# Side-chain swaps in a minibinder against a cupin protein

A histidine set between a serine and a proline, near the C terminus, is the landmark of this site on a cupin domain-containing protein from Pseudomonadota. The surrounding surface is mostly loop, with more prolines and histidines.

Target sequence: MRAEVLLKTSASWDGKAYAAYPKGKPELTLLKITIPPHTNLPWHTHPMPNAAYVLSGSLTVEKKADGLQKPLRTGDTLPEMVGETHRGFTGDEAVELLVFYAGSPGMALSHPAD

The 63-residue starting minibinder: QRKKYTMELLALDEDQVKMNVMMVESYKKNNGLKPLTDKQRKELTERLREAKKNRELVRVVFQ

Modelled complex:
């Protein structure tokens, strides 16, 4: 068996430390998300720690408060922000993502911020 | 000239329904397509809500 670390962090991609997992009973969600080319996701927040893995394509993540951007491509991981407004957007390539959310029953995965 | 594109949308909660509708609108704007009308937005929202009940995908075709 070979194990490789793809992501191990206590902070989101902008450097802010994660505060805590949600209280209560855990409910894990793993999504496979496809975003078409030339698409902006809406500005949104997440109420729980979550992380992405890029299966294929390219995506740029943008923090609304200061415009900080992080480009991602196939094989990259992203520890996403909790409580901070952000979005992803695509250029000429679609993107496929796996996104893991460490939530609790009754929690929405995202909240639109527009 | 423009290739057909099919978007497959999944929503697990009401906020994801809203996010998916906004993503369709962003795609249309960025690709020079006519915006959703109020009727089309309502219909897409209702399709996503119905599909959400069984965790089913909704397909949207762009031309």
């Amino acid at each position: 068996m070979r194990a490789e670390v793809l992501l191990k962090t206590s902070a989101s991609w902008d450097g802010k430390a994660y505060a805590a997992y949600p209280k209560g009973k855990p409910e894990l969600t793993l999504l496979k998300i496809t975003i078409p080319p030339h698409t902006n996701l809406p500005w949104h927040t997440h109420p729980m720690p979550n992380a992405a893995y890029v299966l294929s394509g390219s995506l740029t993540v943008e923090k609304k408060a200061d415009g900080l951007q992080k480009p991602l491509r196939t094989g990259d991981t992203l520890p996403e922000m909790v409580g901070e407004t952000h979005r992803g957007f695509t250029g000429d390539e679609a993107v496929e993502l796996l996104v893991f959310y460490a939530g609790s029953p009754g929690m929405a995965l995202s909240h639109p911020a527009d | 000239q423009r290739k057909k594109y099919t978007m497959e949308l999944l929503a697990l909660d009401e906020d994801q329904v809203k996010m998916n509708v906004m993503m369709v609108e962003s795609y249309k704007k960025n690709n020079g397509l006519k915006p959703l009308t109020d009727k089309q937005r309502k219909e897409l929202t209702e399709r996503l809500r119905e599909a959400k009940k069984n965790r089913e995908l909704v397909r949207v075709v762009f031309q």

Every structure and every effect on binding described here came from computation, not from experiment. Each variant was built on the best design so far, called the parent, and compared with it.

## Q16→E + N31→A

Q16→E + N31→A was predicted to bind worse than the starting design. The swaps added a charge and removed an amide in the binder's first helix. Neither design docked reliably, so contacts offered no explanation.

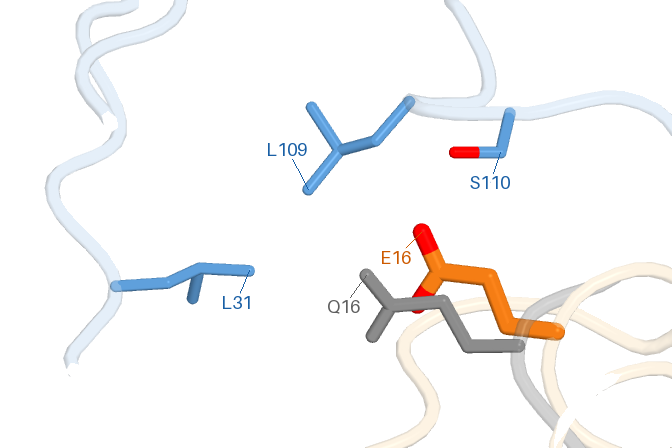
Q16→E near target L31, L109 and S110, with the old side chain gray, the new one orange and target residues blue. Each close-up shows one of several predicted models, with close polar atoms joined by dashes; the text counts only contacts that most of the models share.

## D13→E + N30→M

With D13→E + N30→M, predicted affinity fell. A loop acid grew longer and a first-helix amide became hydrophobic, but the binder's placement remained uncertain.

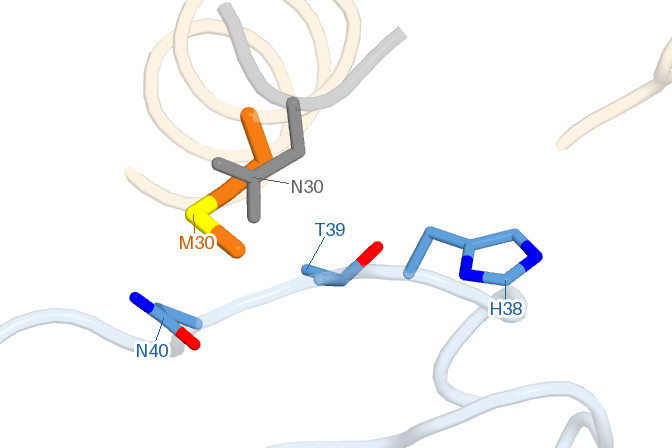
N30→M beside target H38, T39 and N40.

## N31→F

N31→F alone was computed to be unfavorable. An aromatic ring at this helix position did not settle the binder into a definite orientation.

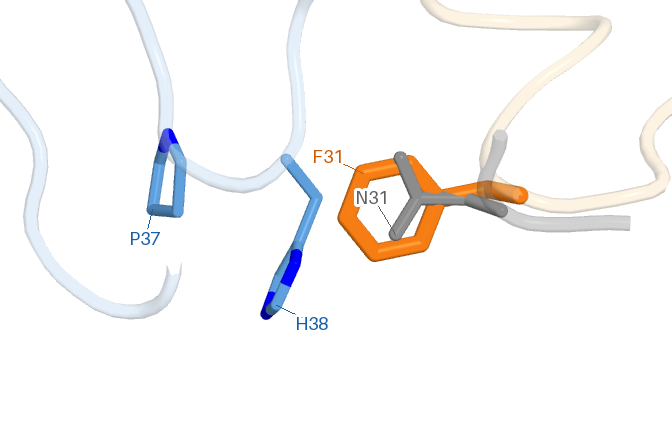
N31→F with target P37 and H38.

## Y5→L + L12→M

The Y5→L + L12→M variant was expected to be a weaker binder. It altered the binder's first strand and a loop, again without a dependable model of the complex.

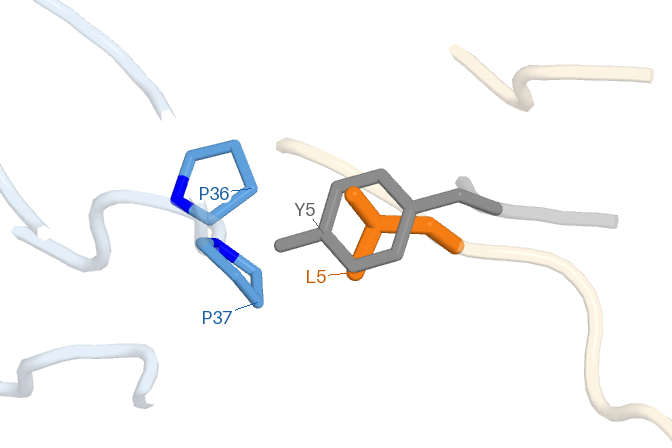
Y5→L near target P36 and P37.

## Y5→W + L12→I + Q16→H + S26→M

Y5→W + L12→I + Q16→H + S26→M was predicted to diminish binding. Extra bulk on the strand and helix left the docking unresolved, and the starting design remained the parent.

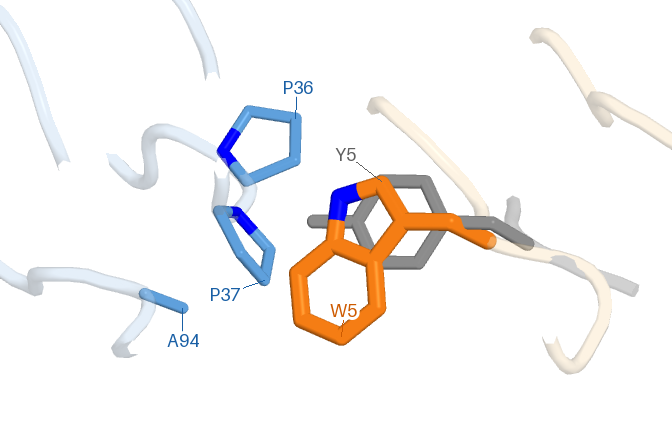
Y5→W with target P36, P37 and A94.

## D15→N

The single swap D15→N was predicted to boost binding and was kept. The binder now had a well-defined position. Its N15, in the first helix, hydrogen-bonded to target H111 and the backbone of S110, and rested against P112. Asparagine is about the size of aspartate, but it is neutral and can donate hydrogen bonds as well as accept them, which probably suited this loop better.

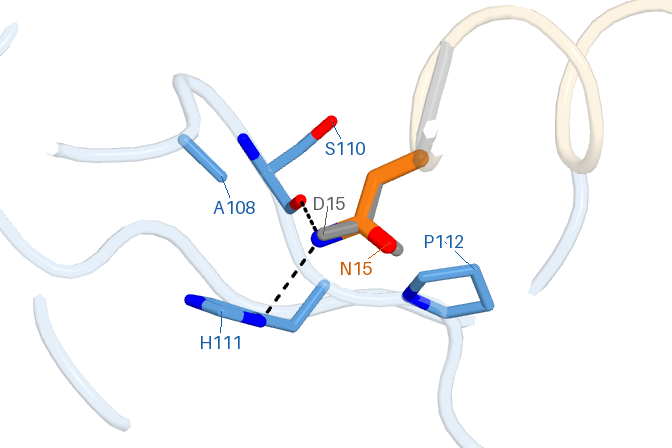
D15→N among target A108, S110, H111 and P112.

## N15→M + N30→H

Predicted affinity fell with N15→M + N30→H. In the parent, N15 had bonded to target S110 and H111, and N30 to the backbone of target H38, whereas the variant could not be placed reliably. Methionine cannot replace an amide's hydrogen bonds, a plausible cause, though either swap may have contributed.

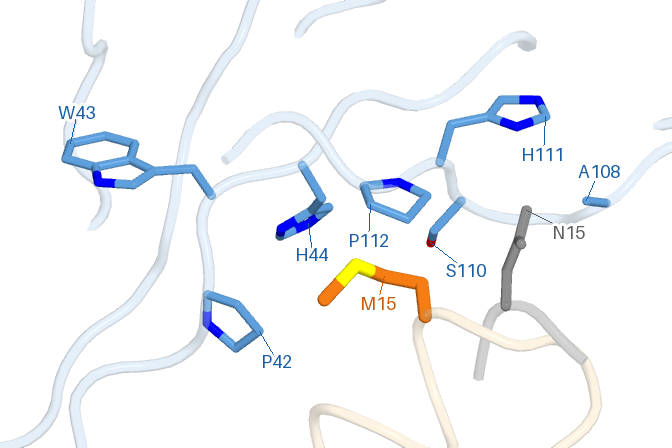
N15→M near target P42, H44, S110, H111 and P112.

## Y5→F + M22→I

Y5→F + M22→I was computed to be unfavorable. Binder Y5 had lain against target P36 and P37, while F5, lacking the hydroxyl, reached only P36. Binder I22 met target P42 just as M22 had. The lost proline contact or isoleucine's lower helix propensity could have been responsible.

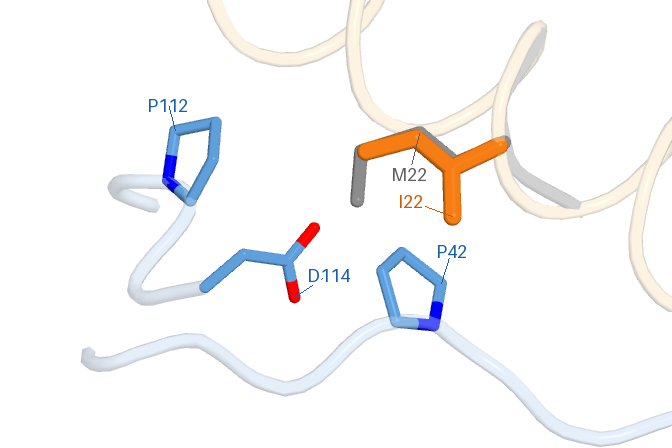
M22→I with target P42, P112 and D114.

## M7→V + L10→I + M19→Y + S26→R

M7→V + L10→I + M19→Y + S26→R was predicted to bind worse, and its docking became uncertain. In the parent, M7 had touched target P36, L10 had grazed L31, and S26 had hydrogen-bonded to the N40 backbone. Binder M19 had nestled among target P42, H44, S110 and P112, where a rigid tyrosine may have fitted poorly.

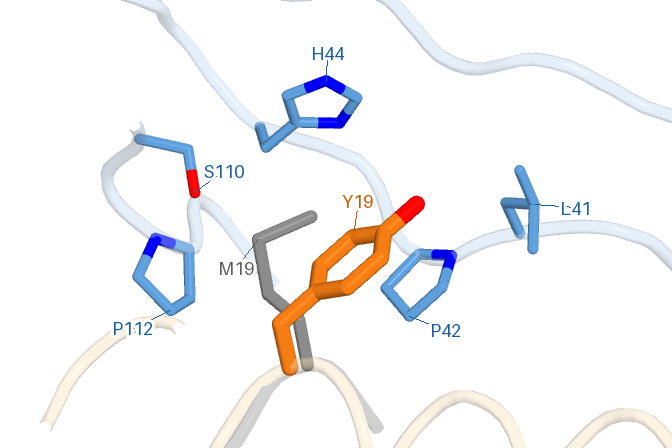
M19→Y among target L41, P42, H44, S110 and P112.

## L12→V + D13→E + Q16→M

With L12→V + D13→E + Q16→M, predicted affinity rose, giving a new parent. Binder V12 sat against target L31, which L12 had only brushed. E13 kept the aspartate's contact with target A108 and its hydrogen bond to the L109 backbone, and added packing against L109 and a bond to the S110 backbone, probably through its longer reach. Binder M16 only skimmed target L31, while binder K18 gained contact with P112.

No swap could be credited alone. D13→E had earlier been part of a losing pair, so its value may have depended on context.

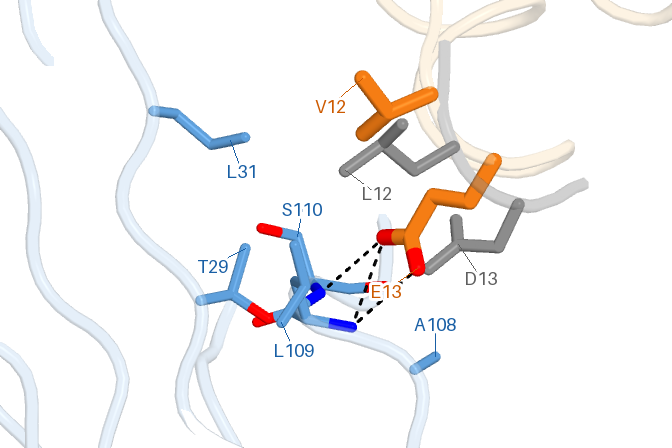
D13→E and L12→V with target T29, L31, A108, L109 and S110.

## E13→K + N31→G

E13→K + N31→G was expected to be a much weaker binder, and no trustworthy complex emerged. Binder N31 had hardly reached target H38, so the charge reversal was the likelier culprit: lysine cannot accept hydrogen bonds from the target L109 and S110 backbone. Glycine may also have loosened the helix.

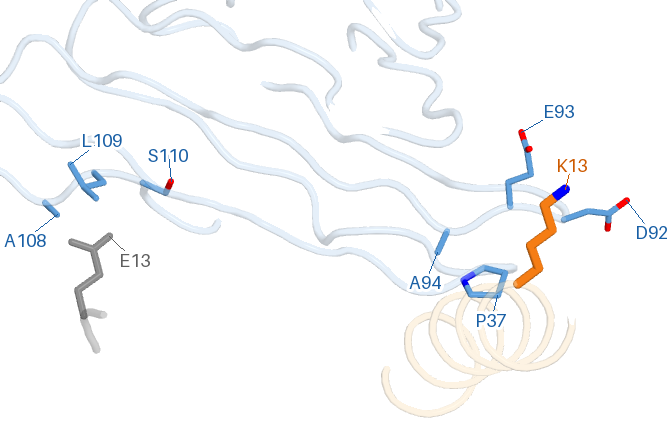
E13→K laid onto the parent's pose, with target residues including A108, L109 and S110.

## R2→P + N31→H

R2→P + N31→H was computed to be favorable, and both swaps were carried forward. Binder H31 leaned on target H38, which N31 had only grazed, while loop position 2 made no lasting target contact either way. Ring packing may have helped, although N31→F had not improved the starting design, which lacked a settled orientation.

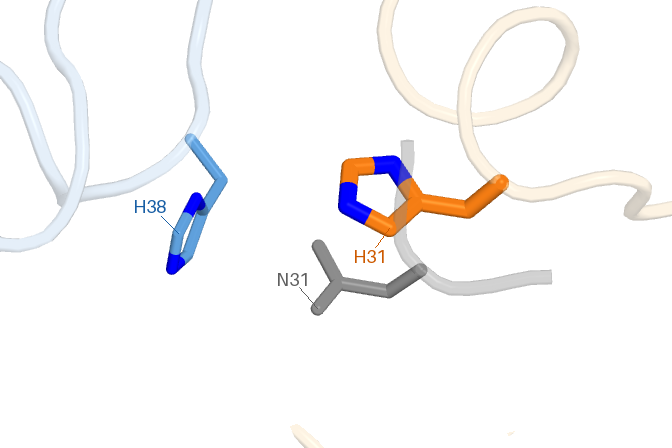
N31→H beside target H38.

## M7→G + E13→S + M16→Y

Predicted affinity fell sharply with M7→G + E13→S + M16→Y. Binder G7 lost target P36, and S13 gave up the glutamate's hold on target A108, L109 and S110. Binder N15 also lost its bond to H111.

Y16 did more than M16 had, packing against target L31 and S110 and hydrogen-bonding to Y101 and S110, and binder Y5 regained P37. These gains apparently could not offset the losses.

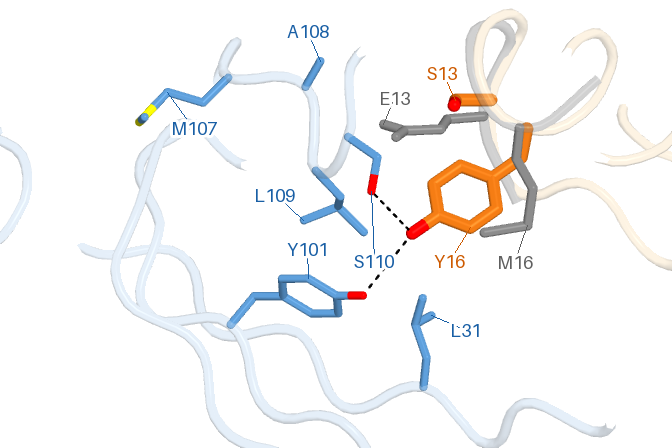
M16→Y and E13→S with target L31, Y101, A108, L109 and S110.

## N30→M + K39→E + R55→G + F62→V

N30→M + K39→E + R55→G + F62→V was predicted to bind better and became the parent. Binder M30 lay against target N40, which N30 had only skimmed, and binder Y27 picked up target T39. The other swaps, in the second helix, a loop and the second strand, made no persistent target contact. Better packing by M30 was a reasonable explanation but not a proven one, especially as N30→M had appeared in an early losing pair.

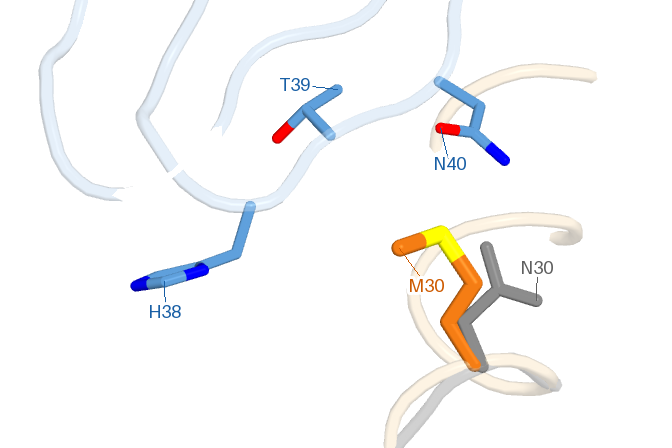
N30→M with target H38, T39 and N40.

## Y5→F + E13→L + S26→A

Y5→F + E13→L + S26→A was computed to be strongly unfavorable, leaving no clear binding mode. Binder Y5 had contacted target P36, and S26 had just reached N40. Leucine cannot make E13's hydrogen bonds to the target backbone, which may have been the greatest cost.

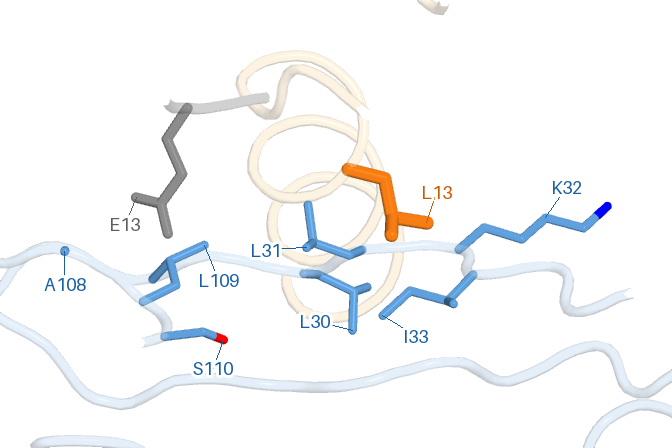
E13→L overlaid on the parent's pose, with target residues including L31, A108, L109 and S110.

## Y5→I + V12→Y + M19→Y + M30→T

Y5→I + V12→Y + M19→Y + M30→T was predicted to diminish binding greatly, and the binder's position became uncertain. All of the old side chains had provided packing: Y5 against target P36, V12 against L31, M19 against P42, H44 and P112, and M30 against N40. The new tyrosines may have crowded the interface, but the effects could not be separated.

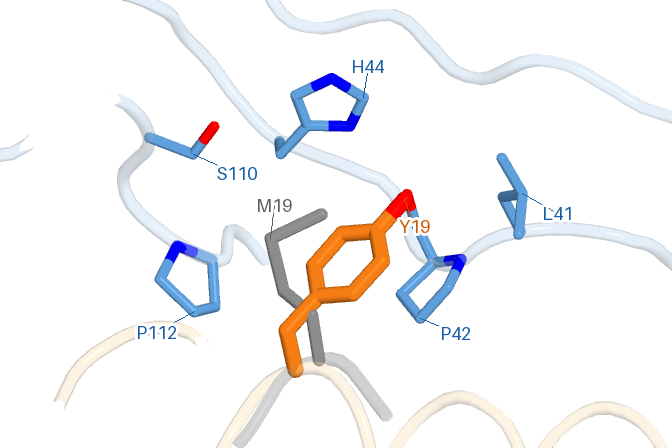
M19→Y near target L41, P42, H44, S110 and P112.

## V12→I + N15→L + M22→V + M30→S

V12→I + N15→L + M22→V + M30→S was predicted to bind far worse, and the binder shifted on the target. Its L15 packed against target P42, H44 and P112 but lacked the asparagine's hydrogen bonds. Binder I12 and V22 made only glancing contacts, Y5 and M7 left target P36, and E13 left A108.

New interactions, including a hydrogen bond from binder S30 to the target P37 backbone and a salt bridge from binder K18 to target D114, evidently did not compensate.

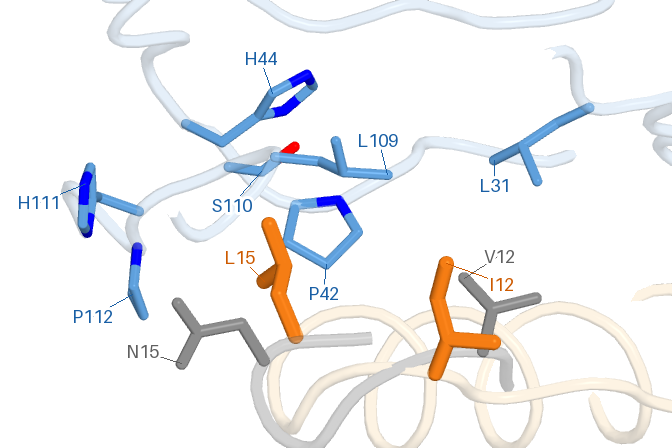
N15→L and V12→I with target L31, P42, H44, S110, H111 and P112.

## M22→R + M30→H

With M22→R + M30→H, predicted affinity fell steeply. Binder R22 still met target P42 and P112 and formed a salt bridge with D114, while H30 lost the packing against target N40 and merely brushed H38. The contacts did not fully explain so large a drop, though an exposed salt bridge often repays little of the cost of shedding water.

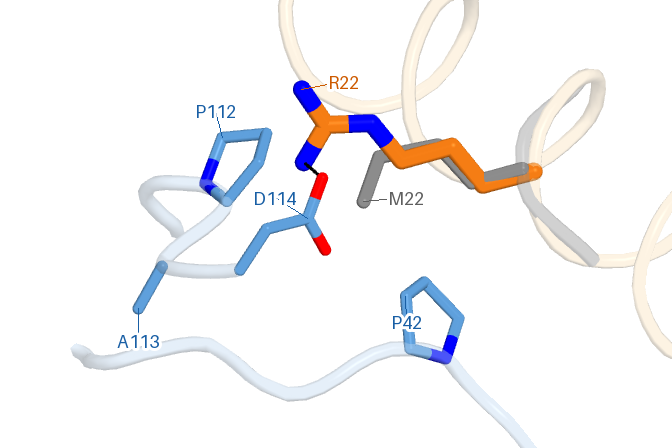
M22→R with target P42, P112, A113 and D114.

## The resulting design

The best design came from N30→M + K39→E + R55→G + F62→V, on top of the inherited R2→P + L12→V + D13→E + D15→N + Q16→M + N31→H. It was expected to be a far stronger binder than the start, and its interface was modelled with confidence.

Final sequence: QPKKYTMELLAVEENMVKMNVMMVESYKKMHGLKPLTDEQRKELTERLREAKKNGELVRVVVQ

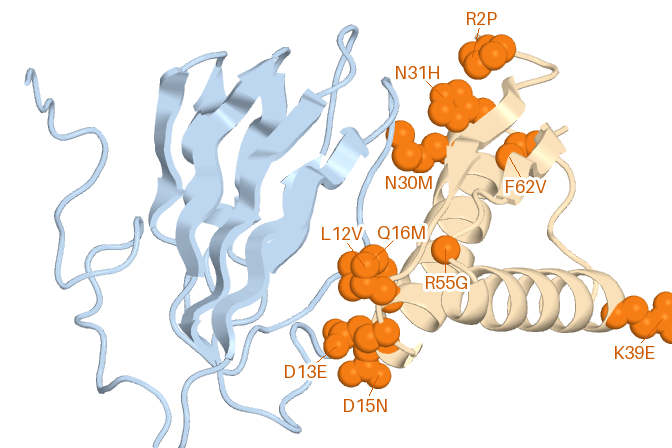
The whole final complex, with the target pale blue, the binder pale orange and side chains that differ from the start as orange spheres.

## What this target wants from a binder

The predictions favored hydrogen bonding to the target's C-terminal loop: a neutral amide at binder position 15 for target S110 and H111, and a glutamate at 13 for the L109 and S110 backbone. D15→N was the only gain traced to a single swap.

Around that polar core, they favored packing. This meant binder Y5 and M7 on target P36, a compact V12 on L31, and flexible methionines at 19 and 22 against P42 and P112. Farther along the helix, binder M23, Y27, M30 and H31 covered the target loop from H38 to L41 with methionines and rings.

They disfavored variants with lysine, serine or leucine at binder position 13, a hydrophobic residue at 15, tyrosine at 19, or replacements for M7, M22 or M30, although all of these came with other swaps. New hydrogen bonds or salt bridges did not raise predicted affinity when established contacts were lost along the way.